# Designing a small binder for the LiuC surface

A binder that covers a polar group takes away its water and must supply a replacement partner, while a nonpolar patch calls for a matching shape. This site on LiuC, a putative enoyl-CoA hydratase/isomerase from an uncultured marine euryarchaeote, poses both problems: a β strand lies among helices bearing hydrocarbon and charged side chains. Every structure here, and every gain, loss or lack of effect, is a computational estimate rather than a measurement.

The target sequence is: MGGGMGLICACDFVVAKDSTHFGFPEVRIGMIPAVILPYVARKLTLSKIRELFITGERFDNSRAESLGILYHESNLDALVSKIKKGGPNAQKEIKSLLNKDIFSKSSSVRDTELAMLISKIREGSECIEGINSFLEKRQPKWGK

The 69-residue starting binder is: DLSDKLLPSPYPIIVVVESVKDDDGNDYLKFLFVARGDDGWKVFEFDPDDDDDDDEVSPLLPFLEDFLR

This is the structural model for those sequences.
């Protein structure tokens, strides 16, 4: 249950079936969920982490959605279709950027690094295809 | 060298999760991972209570071991 919560929080999208229950029950056996904490902190505020880690309480899909764990769409095919509309390399760059600790850097260093990244992406073939497909009112040719 | 092949995809990963009961009536989570990859979309099932039905090597296995152990 607790280790599975780390897997859930490490994924970009979480879709749950109707009878799903969640929780971080480690405290109830005198343990702490230290291994999963970095992943949980990416989805939950520290305030909510304190509540859930200390109580060990279980919660349902409604609570998990309000906490930001669950994606709002329960239809897997619909979610996959939304992801397919985006450029796969842009999505890889989004994940890479969000996994970095960009907020610990000075604003000047951060702004320079982001500008360099955007310039590189803007000149890439995927972005060129994205712009061209938009202007031509057609689907992008990245297909995956 | 196995770590490169077994690390999670850098592309979007969806997990479909379901609470199920084991033979003793305890709840556990069953997973279906759906990931965008370099060579197309990949699907991996993981049921912690099903130790003999999964013949595929999961590219998430080292990641799973950190969370399950």
């Amino acid at each position: 249950m607790g280790g599975g919560m780390g897997l859930i929080c490490a994924c970009d999208f979480v879709v749950a079936k109707d009878s799903t229950h969640f929780g971080f029950p480690e405290v109830r056996i005198g343990m702490i969920p230290a291994v999963i904490l970095p992943y949980v902190a990416r989805k939950l505020t520290l305030s909510k982490i304190r509540e859930l880690f200390i109580t060990g309480e279980r919660f349902d899909n409604s609570r998990a959605e309000s906490l930001g764990i669950l994606y709002h769409e329960s239809n897997l095919d619909a979610l996959v279709s939304k992801i397919k509309k985006g450029g796969p390399n842009a999505q890889k760059e989004i994940k890479s950027l969000l996994n970095k600790d960009i907020f610990s850097k000075s604003s000047s260093v951060r702004d320079t690094e982001l500008a360099m990244l955007i310039s590189k992406i803007r000149e890439g073939s995927e972005c060129i295809e994205g712009i061209n497909s938009f202007l031509e009112k057609r689907q992008p040719k990245w297909g995956k | 060298d196995l770590s490169d092949k077994l690390l999670p995809s850098p592309y979007p990963i969806i997990v479909v999760v379901e609470s199920v009961k084991d033979d003793d009536g305890n709840d556990y989570l069953k997973f279906l991972f759906v990931a965008r990859g370099d060579d197309g979309w990949k699907v991996f099932e993981f049921d912690p209570d099903d130790d003999d039905d999964d013949d595929e090597v999961s590219p998430l296995l080292p990641f799973l071991e950190d969370f399950l152990r």

Each variant is compared with the parent sequence, the best design so far. Target residues are labelled as such, and all others belong to the binder.

## The second helix and the paired strand

We begin with E18F, L64E and F67E. E18, in the first strand, forms a salt bridge with target K17. In the second helix, L64 touches target L7, and F67 covers target G3, G6, L7, I36 and Y39. Once these substitutions are in the sequence, predicted affinity is lower. F18 touches the lysine without pairing with its charge, and neither glutamate finds a lasting partner. Carboxylates probably suit this nonpolar patch poorly.

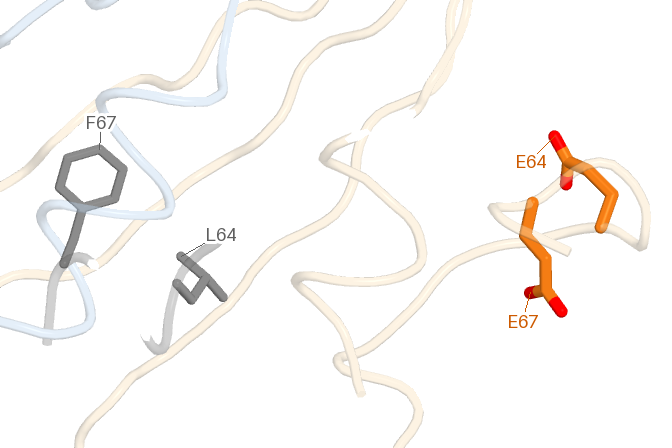
F67E and L64E appear with the old binder overlaid on the new pose, old side chains gray and new ones orange; target residues, blue elsewhere, are too distant to draw. Throughout, dashed lines are the polar contacts of just the one model drawn; the description keeps to bonds found in a majority of the models.

Next come I13V and D52F. I13 rests against target C11 and pairs its backbone with target D12 and F13, while loop residue D52 has no regular partner. Note that the pair improves predicted affinity, and it enters the parent sequence. V13 keeps the same contacts and F52 makes no persistent ones, so the contacts do not explain the gain.

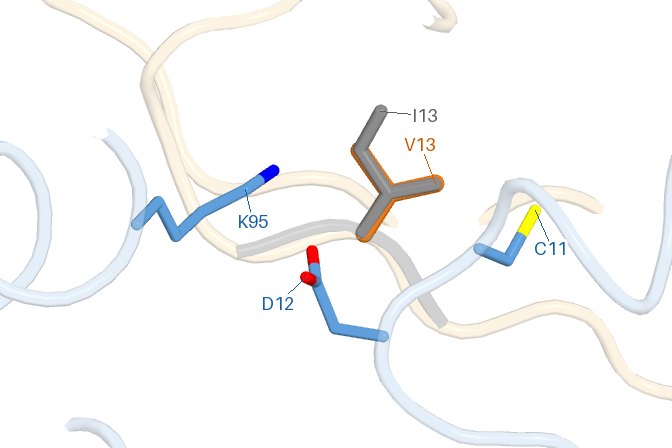
I13V is shown with target C11, D12 and K95.

The next variant carries P12S, V13K and W41K. Loop residue P12 touches target I83 and Q91, V13 pairs with the target strand, and W41, in the third strand, covers target V80, I83 and K84. In this model, the binder appears far worse at binding. No reliable arrangement emerges, so we can only suspect that lysines are poor replacements at these nonpolar contacts.

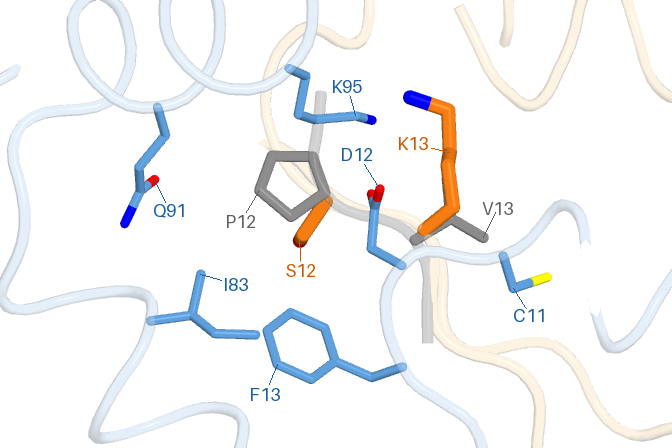
V13K and P12S are shown with target C11, D12, F13, I83 and Q91.

## Side chains around the sheet

Consider R36V with P48Y. From the second strand, R36 hydrogen-bonds to target Q91 and the backbone of target I83 and G86; loop residue P48 has no fixed contact. The pair leaves the modelled hold on the target much looser. The pose shifts, with V36 against target V80, I83 and K84, and Y48 against target G3 and G4. Valine cannot donate arginine's side-chain hydrogen bonds, a likely cost.

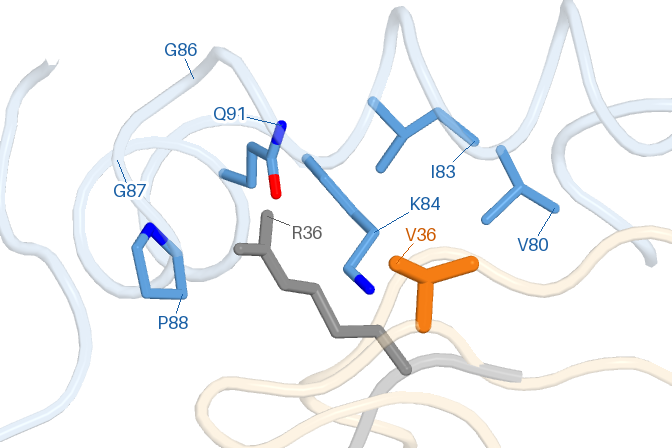
R36V is shown with target V80, I83, K84, G86 and Q91.

Now take L6Q, V16K and D38S. L6, in the first helix, touches target Y39, V16 touches target K17 and L76, and loop residue D38 grazes target K144. It would seem that these leave predicted affinity lower. Q6 only brushes target Y39 and R42, and S38 remains marginal. K16 leaves target L76 while staying beside target K17, plausibly trading nonpolar contact for repulsion.

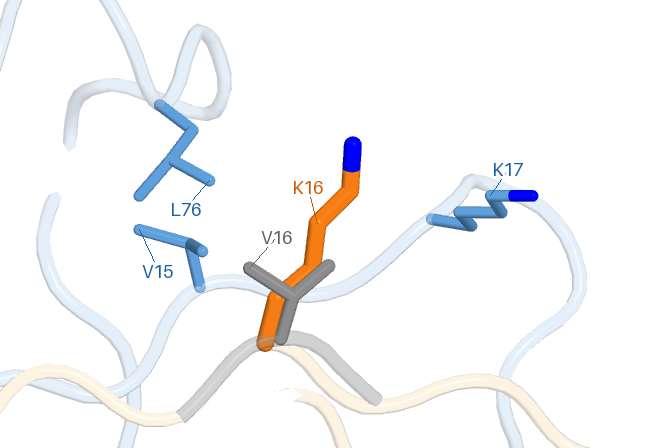
V16K is shown with target V15, K17 and L76.

Another variant combines L2Q, L6H and F33Y. L2 has no stable partner, L6 touches target Y39, and F33, in the second strand, meets target L7 and C11. For this variant, the interface is predicted to bind worse. Q2 and H6 stay unengaged, and Y33 retains only target C11. Added polarity may disturb the nonpolar fit at 6 or 33.

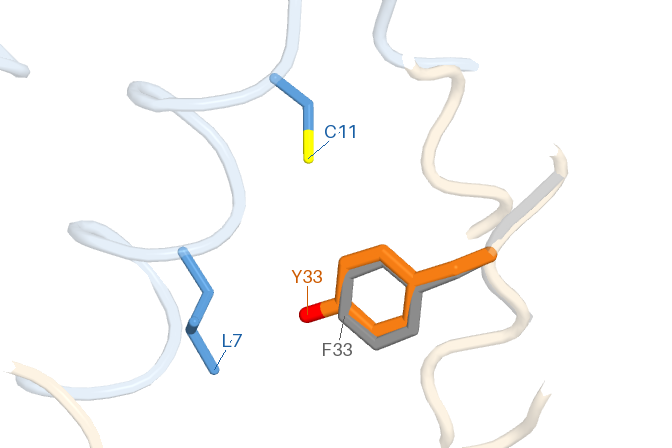
F33Y is shown with target L7 and C11.

E18D, D27E and L32V each alter length by one carbon. E18 pairs with target K17, while second-strand D27 and L32 graze target R58 and L76, respectively. With these in place, expected affinity is lower. D18 loses its salt bridge, perhaps for lack of reach, and V32 loses its light contact. E27 gains a bridge to target R58, apparently without compensating.

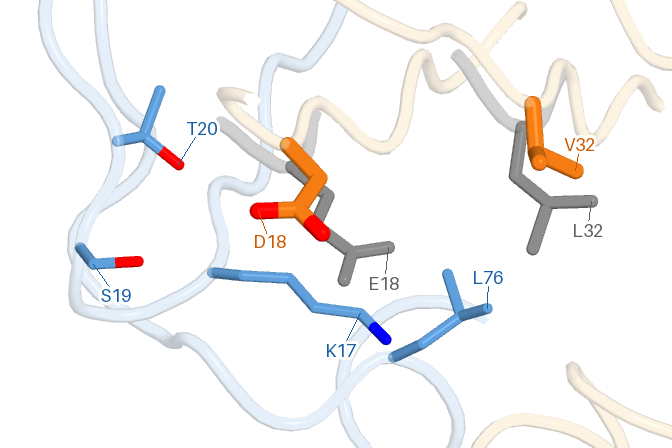
E18D and L32V are shown with target K17, T20 and L76.

Next are L2Y, V15L and L29R. L2 is unengaged, V15 pairs with the target strand beside target C11 and V14, and second-strand L29 brushes target I8, T20 and H21. The combination weakens computed affinity. Y2 finds no partner, L15 keeps the pairing but trades target V14 for target I8, and R29 hydrogen-bonds to target T20 and H21. The pose shifts and E18 loses its bridge, suggesting that the larger side chains fit awkwardly.

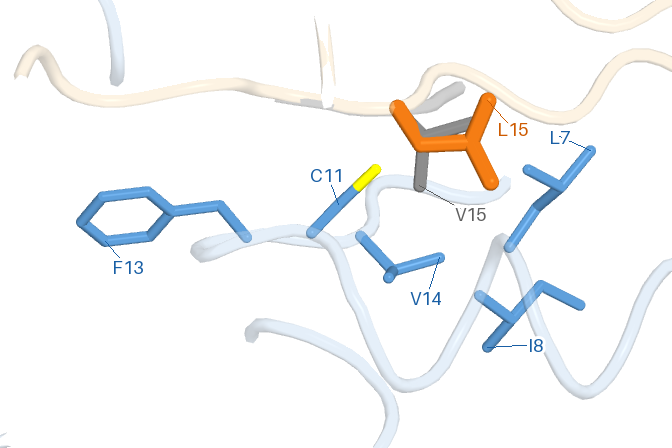
V15L is shown with target I8, C11, F13 and V14.

We turn to Y11M, I14Y and D27S. Loop residue Y11 touches target P88, K92 and K95, I14 nestles among target F13, L76, L79 and I83, and D27 skims target R58. In this model, the binder appears to bind much less well. Its placement is too uncertain to assign contacts. Tyrosine may be too large for the pocket around 14, though this is not tested alone.

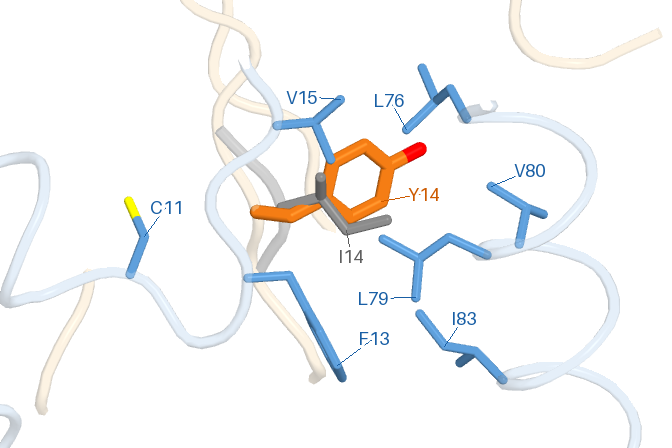
I14Y is shown with target F13, L76, L79 and I83.

V13Y, V16L and V17P all alter the first strand. V13 touches target C11, V16 touches target K17 and L76, and V17 meets target I8, A16 and F22 while pairing with target V15 and K17. These leave the predicted hold looser than the parent's. Y13 swings toward target I83 and Q91, and L16 touches only target V15. P17 loses the backbone pairing, a likely penalty since proline has no amide hydrogen.

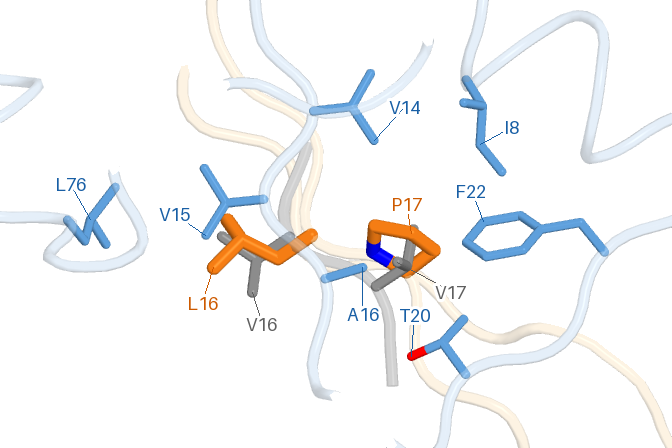
V17P and V16L are shown with target I8, V15, A16, F22 and L76.

## The first helix and neighboring loops

L2A, S3F and P8N lie in the first helix, where L2 and P8 lack regular partners and S3 grazes target Y39. Together they would seem to leave predicted affinity higher, and they join the parent sequence. A2 brushes target L7, N8 hydrogen-bonds to target N99, and unchanged D4 now bonds to target Y39. F3 covers target G6, L7, V35, I36 and Y39, much the patch F67 occupied at the start. Burying this ring is a plausible contributor, though none of the three is isolated.

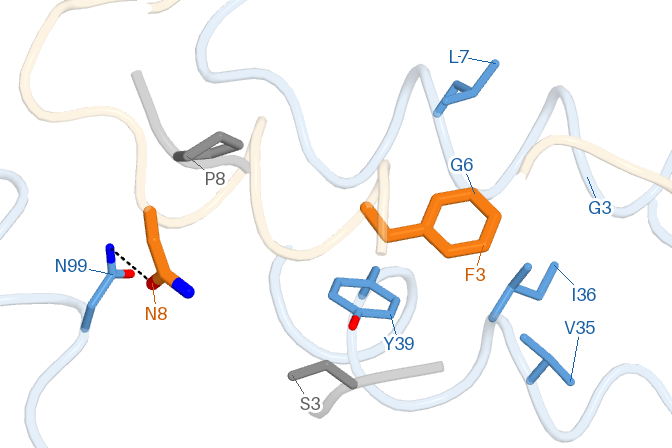
S3F and P8N are shown, with the old binder overlaid on the new pose, near target G6, L7, V35, I36, Y39 and N99.

P10E, P12S and G40Y alter loops. P10 touches target K92, P12 touches target I83 and Q91, and G40 skims target K144. This interface is predicted to bind about as well, and the parent stays. E10 still meets target K92, S12 makes only glancing contacts, and Y40 makes no lasting ones. Tolerance of P12S here points toward the lysines as the earlier problem.

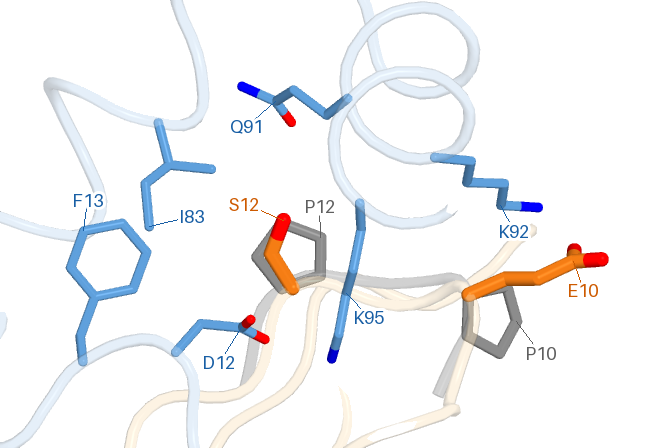
P12S and P10E are shown with target D12, I83, Q91 and K92.

Now consider Y11N, D38G and W41E. Y11 hydrogen-bonds to target K92 and K95, D38 has a salt bridge to target K92 and a backbone bond to target K144, and W41 covers target V80, I83 and K84. Once these are introduced, predicted affinity falls. N11 keeps only its backbone bond to target K95, G38 disengages, and E41 merely brushes target K84. Losing aromatic surface is a likely cost, consistent with the W41K variant.

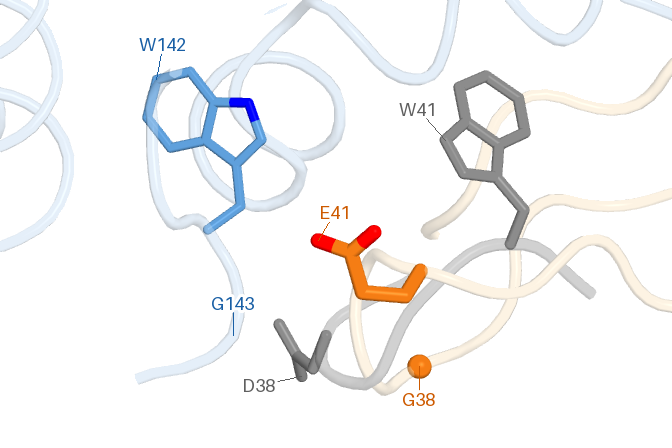
W41E and D38G are shown, with the old binder overlaid on the new pose, near target W142 and G143.

D4E and L7I return to the first helix. D4 hydrogen-bonds to target Y39, while L7 touches target Y39 and R42 and bonds through its backbone to target N99. Note that the pair leaves computed affinity essentially as is, and is not retained. Both keep those contacts and I7 adds target A10, as might be expected of such similar chemistry.

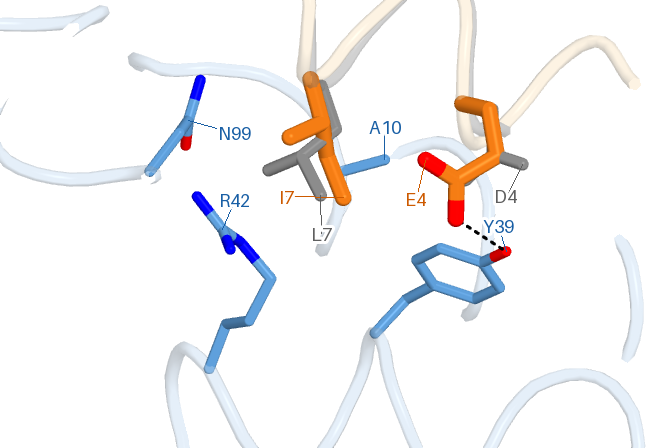
L7I and D4E are shown with target A10, Y39, R42 and N99.

## The rim of the interface

Next come E18W, R36L and F46Y. E18 lies against target K17, R36 bonds to target I83, G86, Q91 and K144, and third-strand F46 touches target L7. In this model, the binder appears worse at binding. W18 still meets the lysine, but L36 and Y46 lose their partners. As with valine, a nonpolar residue at 36 forfeits hydrogen bonds that probably matter.

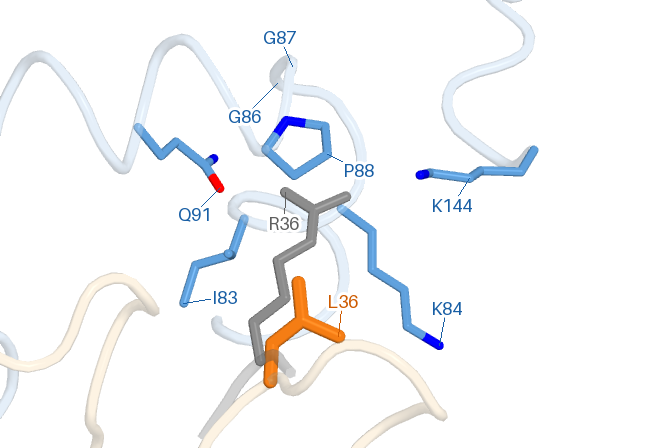
R36L is shown with target I83, G86, Q91 and K144.

G40E accompanies a repeat of P48Y. G40 grazes target K144, and P48 is unengaged. The pair leaves the modelled hold about as it was, so the parent stands. E40 finds no partner, and Y48 again touches target G3 and G4. This suggests that R36V drove the large loss in the earlier P48Y variant, although the parent has since changed.

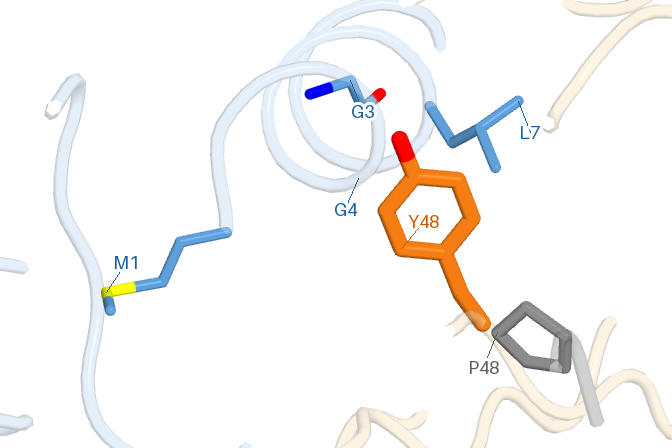
P48Y is shown with target M1, G3, G4 and L7.

Take S9P, V17E and L29M. The backbone of loop residue S9 bonds to target K95, V17 sits among target I8, A16 and F22, and L29 skims target M1, T20 and H21. It would seem that predicted affinity ends up far lower. P9 keeps its bond and M29 touches target T20. E17 preserves strand pairing but loses target I8 and A16, and F3 loses much of its patch. A charge in this nonpolar pocket is the likeliest cause.

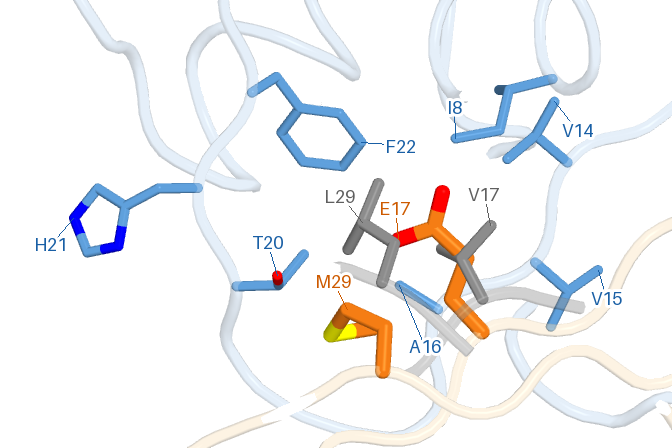
V17E and L29M are shown with target I8, A16, T20 and F22.

Another variant carries L7Q, V34I and D39Y. L7 meets target Y39, R42 and N99, second-strand V34 touches target L76, and loop residue D39 grazes target K144. Its interface is expected to bind much as before, and the parent is kept. Q7 loses target R42 but adds backbone bonding with target A10, I34 keeps its contact, and Y39 disengages. Position 7 may work largely through its backbone.

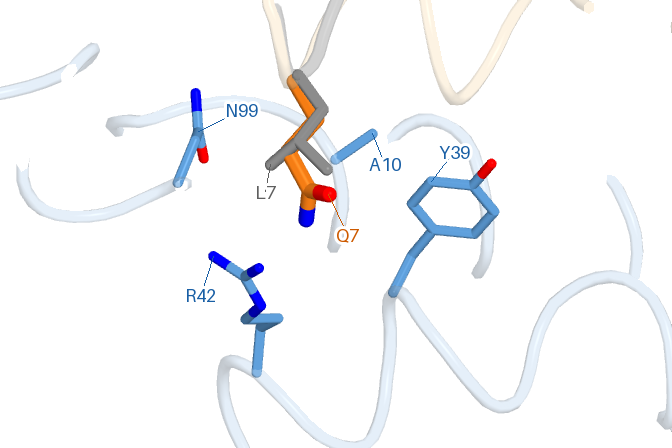
L7Q is shown with target A10, Y39, R42 and N99.

Now consider L32T, D38G and D50G. L32 and loop residue D50 lack regular partners, while D38 engages target K92 and K144. Once these are in the sequence, predicted affinity is higher, and they are retained. T32 and G50 stay unengaged, and G38 loses the salt bridge but keeps its backbone bond. F52 now touches target G3 and pairs with its backbone, perhaps because G50 frees the loop. D38G therefore seems unlikely to explain the earlier loss alongside Y11N and W41E.

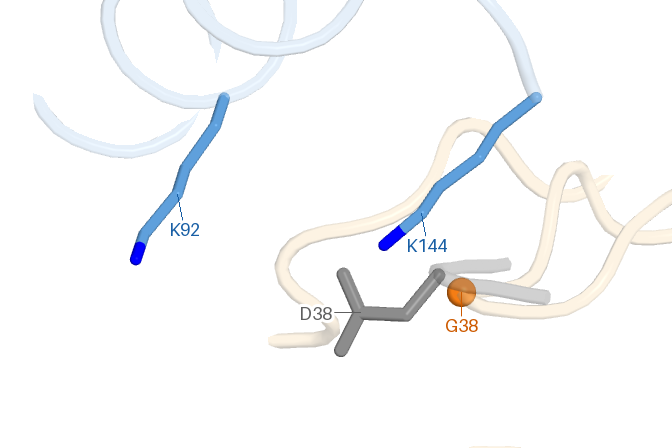
D38G is shown with target K92 and K144.

## What the site asks of a binder

The best design carries L2A, S3F, P8N, I13V, L32T, D38G, D50G and D52F, and is predicted to bind far better than the start, with a confidently modelled interface.

Its sequence is: DAFDKLLNSPYPVIVVVESVKDDDGNDYLKFTFVARGGDGWKVFEFDPDGDFDDDEVSPLLPFLEDFLR

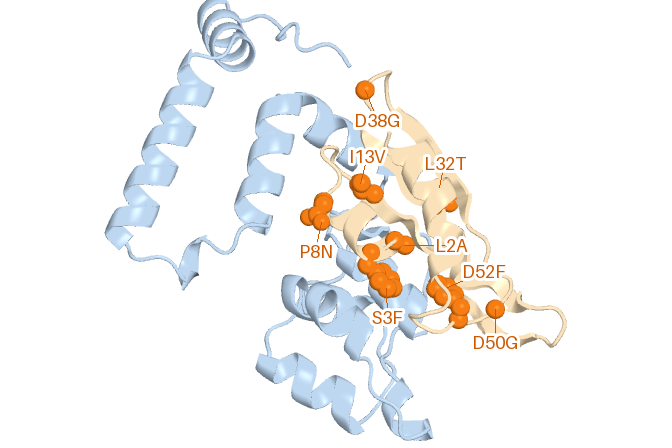
The whole final complex shows the target in pale blue, the binder in pale orange, and side chains that differ from the start as orange spheres.

Because substitutions came in groups, preferences at single positions remain inferences. The predictions favor backbone pairing through binder positions 13, 15 and 17, with valine at each and isoleucine at 14 facing target F13, L76, L79 and I83. They favor phenylalanine at 3 over target G6, L7, I36 and Y39, tryptophan at 41 against target V80, I83 and K84, and arginine at 36 to bond with target backbone and Q91. Designs that fare well also keep leucine at 6, valine at 16, glutamate at 18 and phenylalanine at 33, and the best has F52 beside target G3. Positions 4, 7, 10, 12, 34, 39, 40 and 48 appear more forgiving. The predictions argue against proline or extra bulk in the paired strand, charges in the nonpolar pockets, and a nonpolar residue at 36.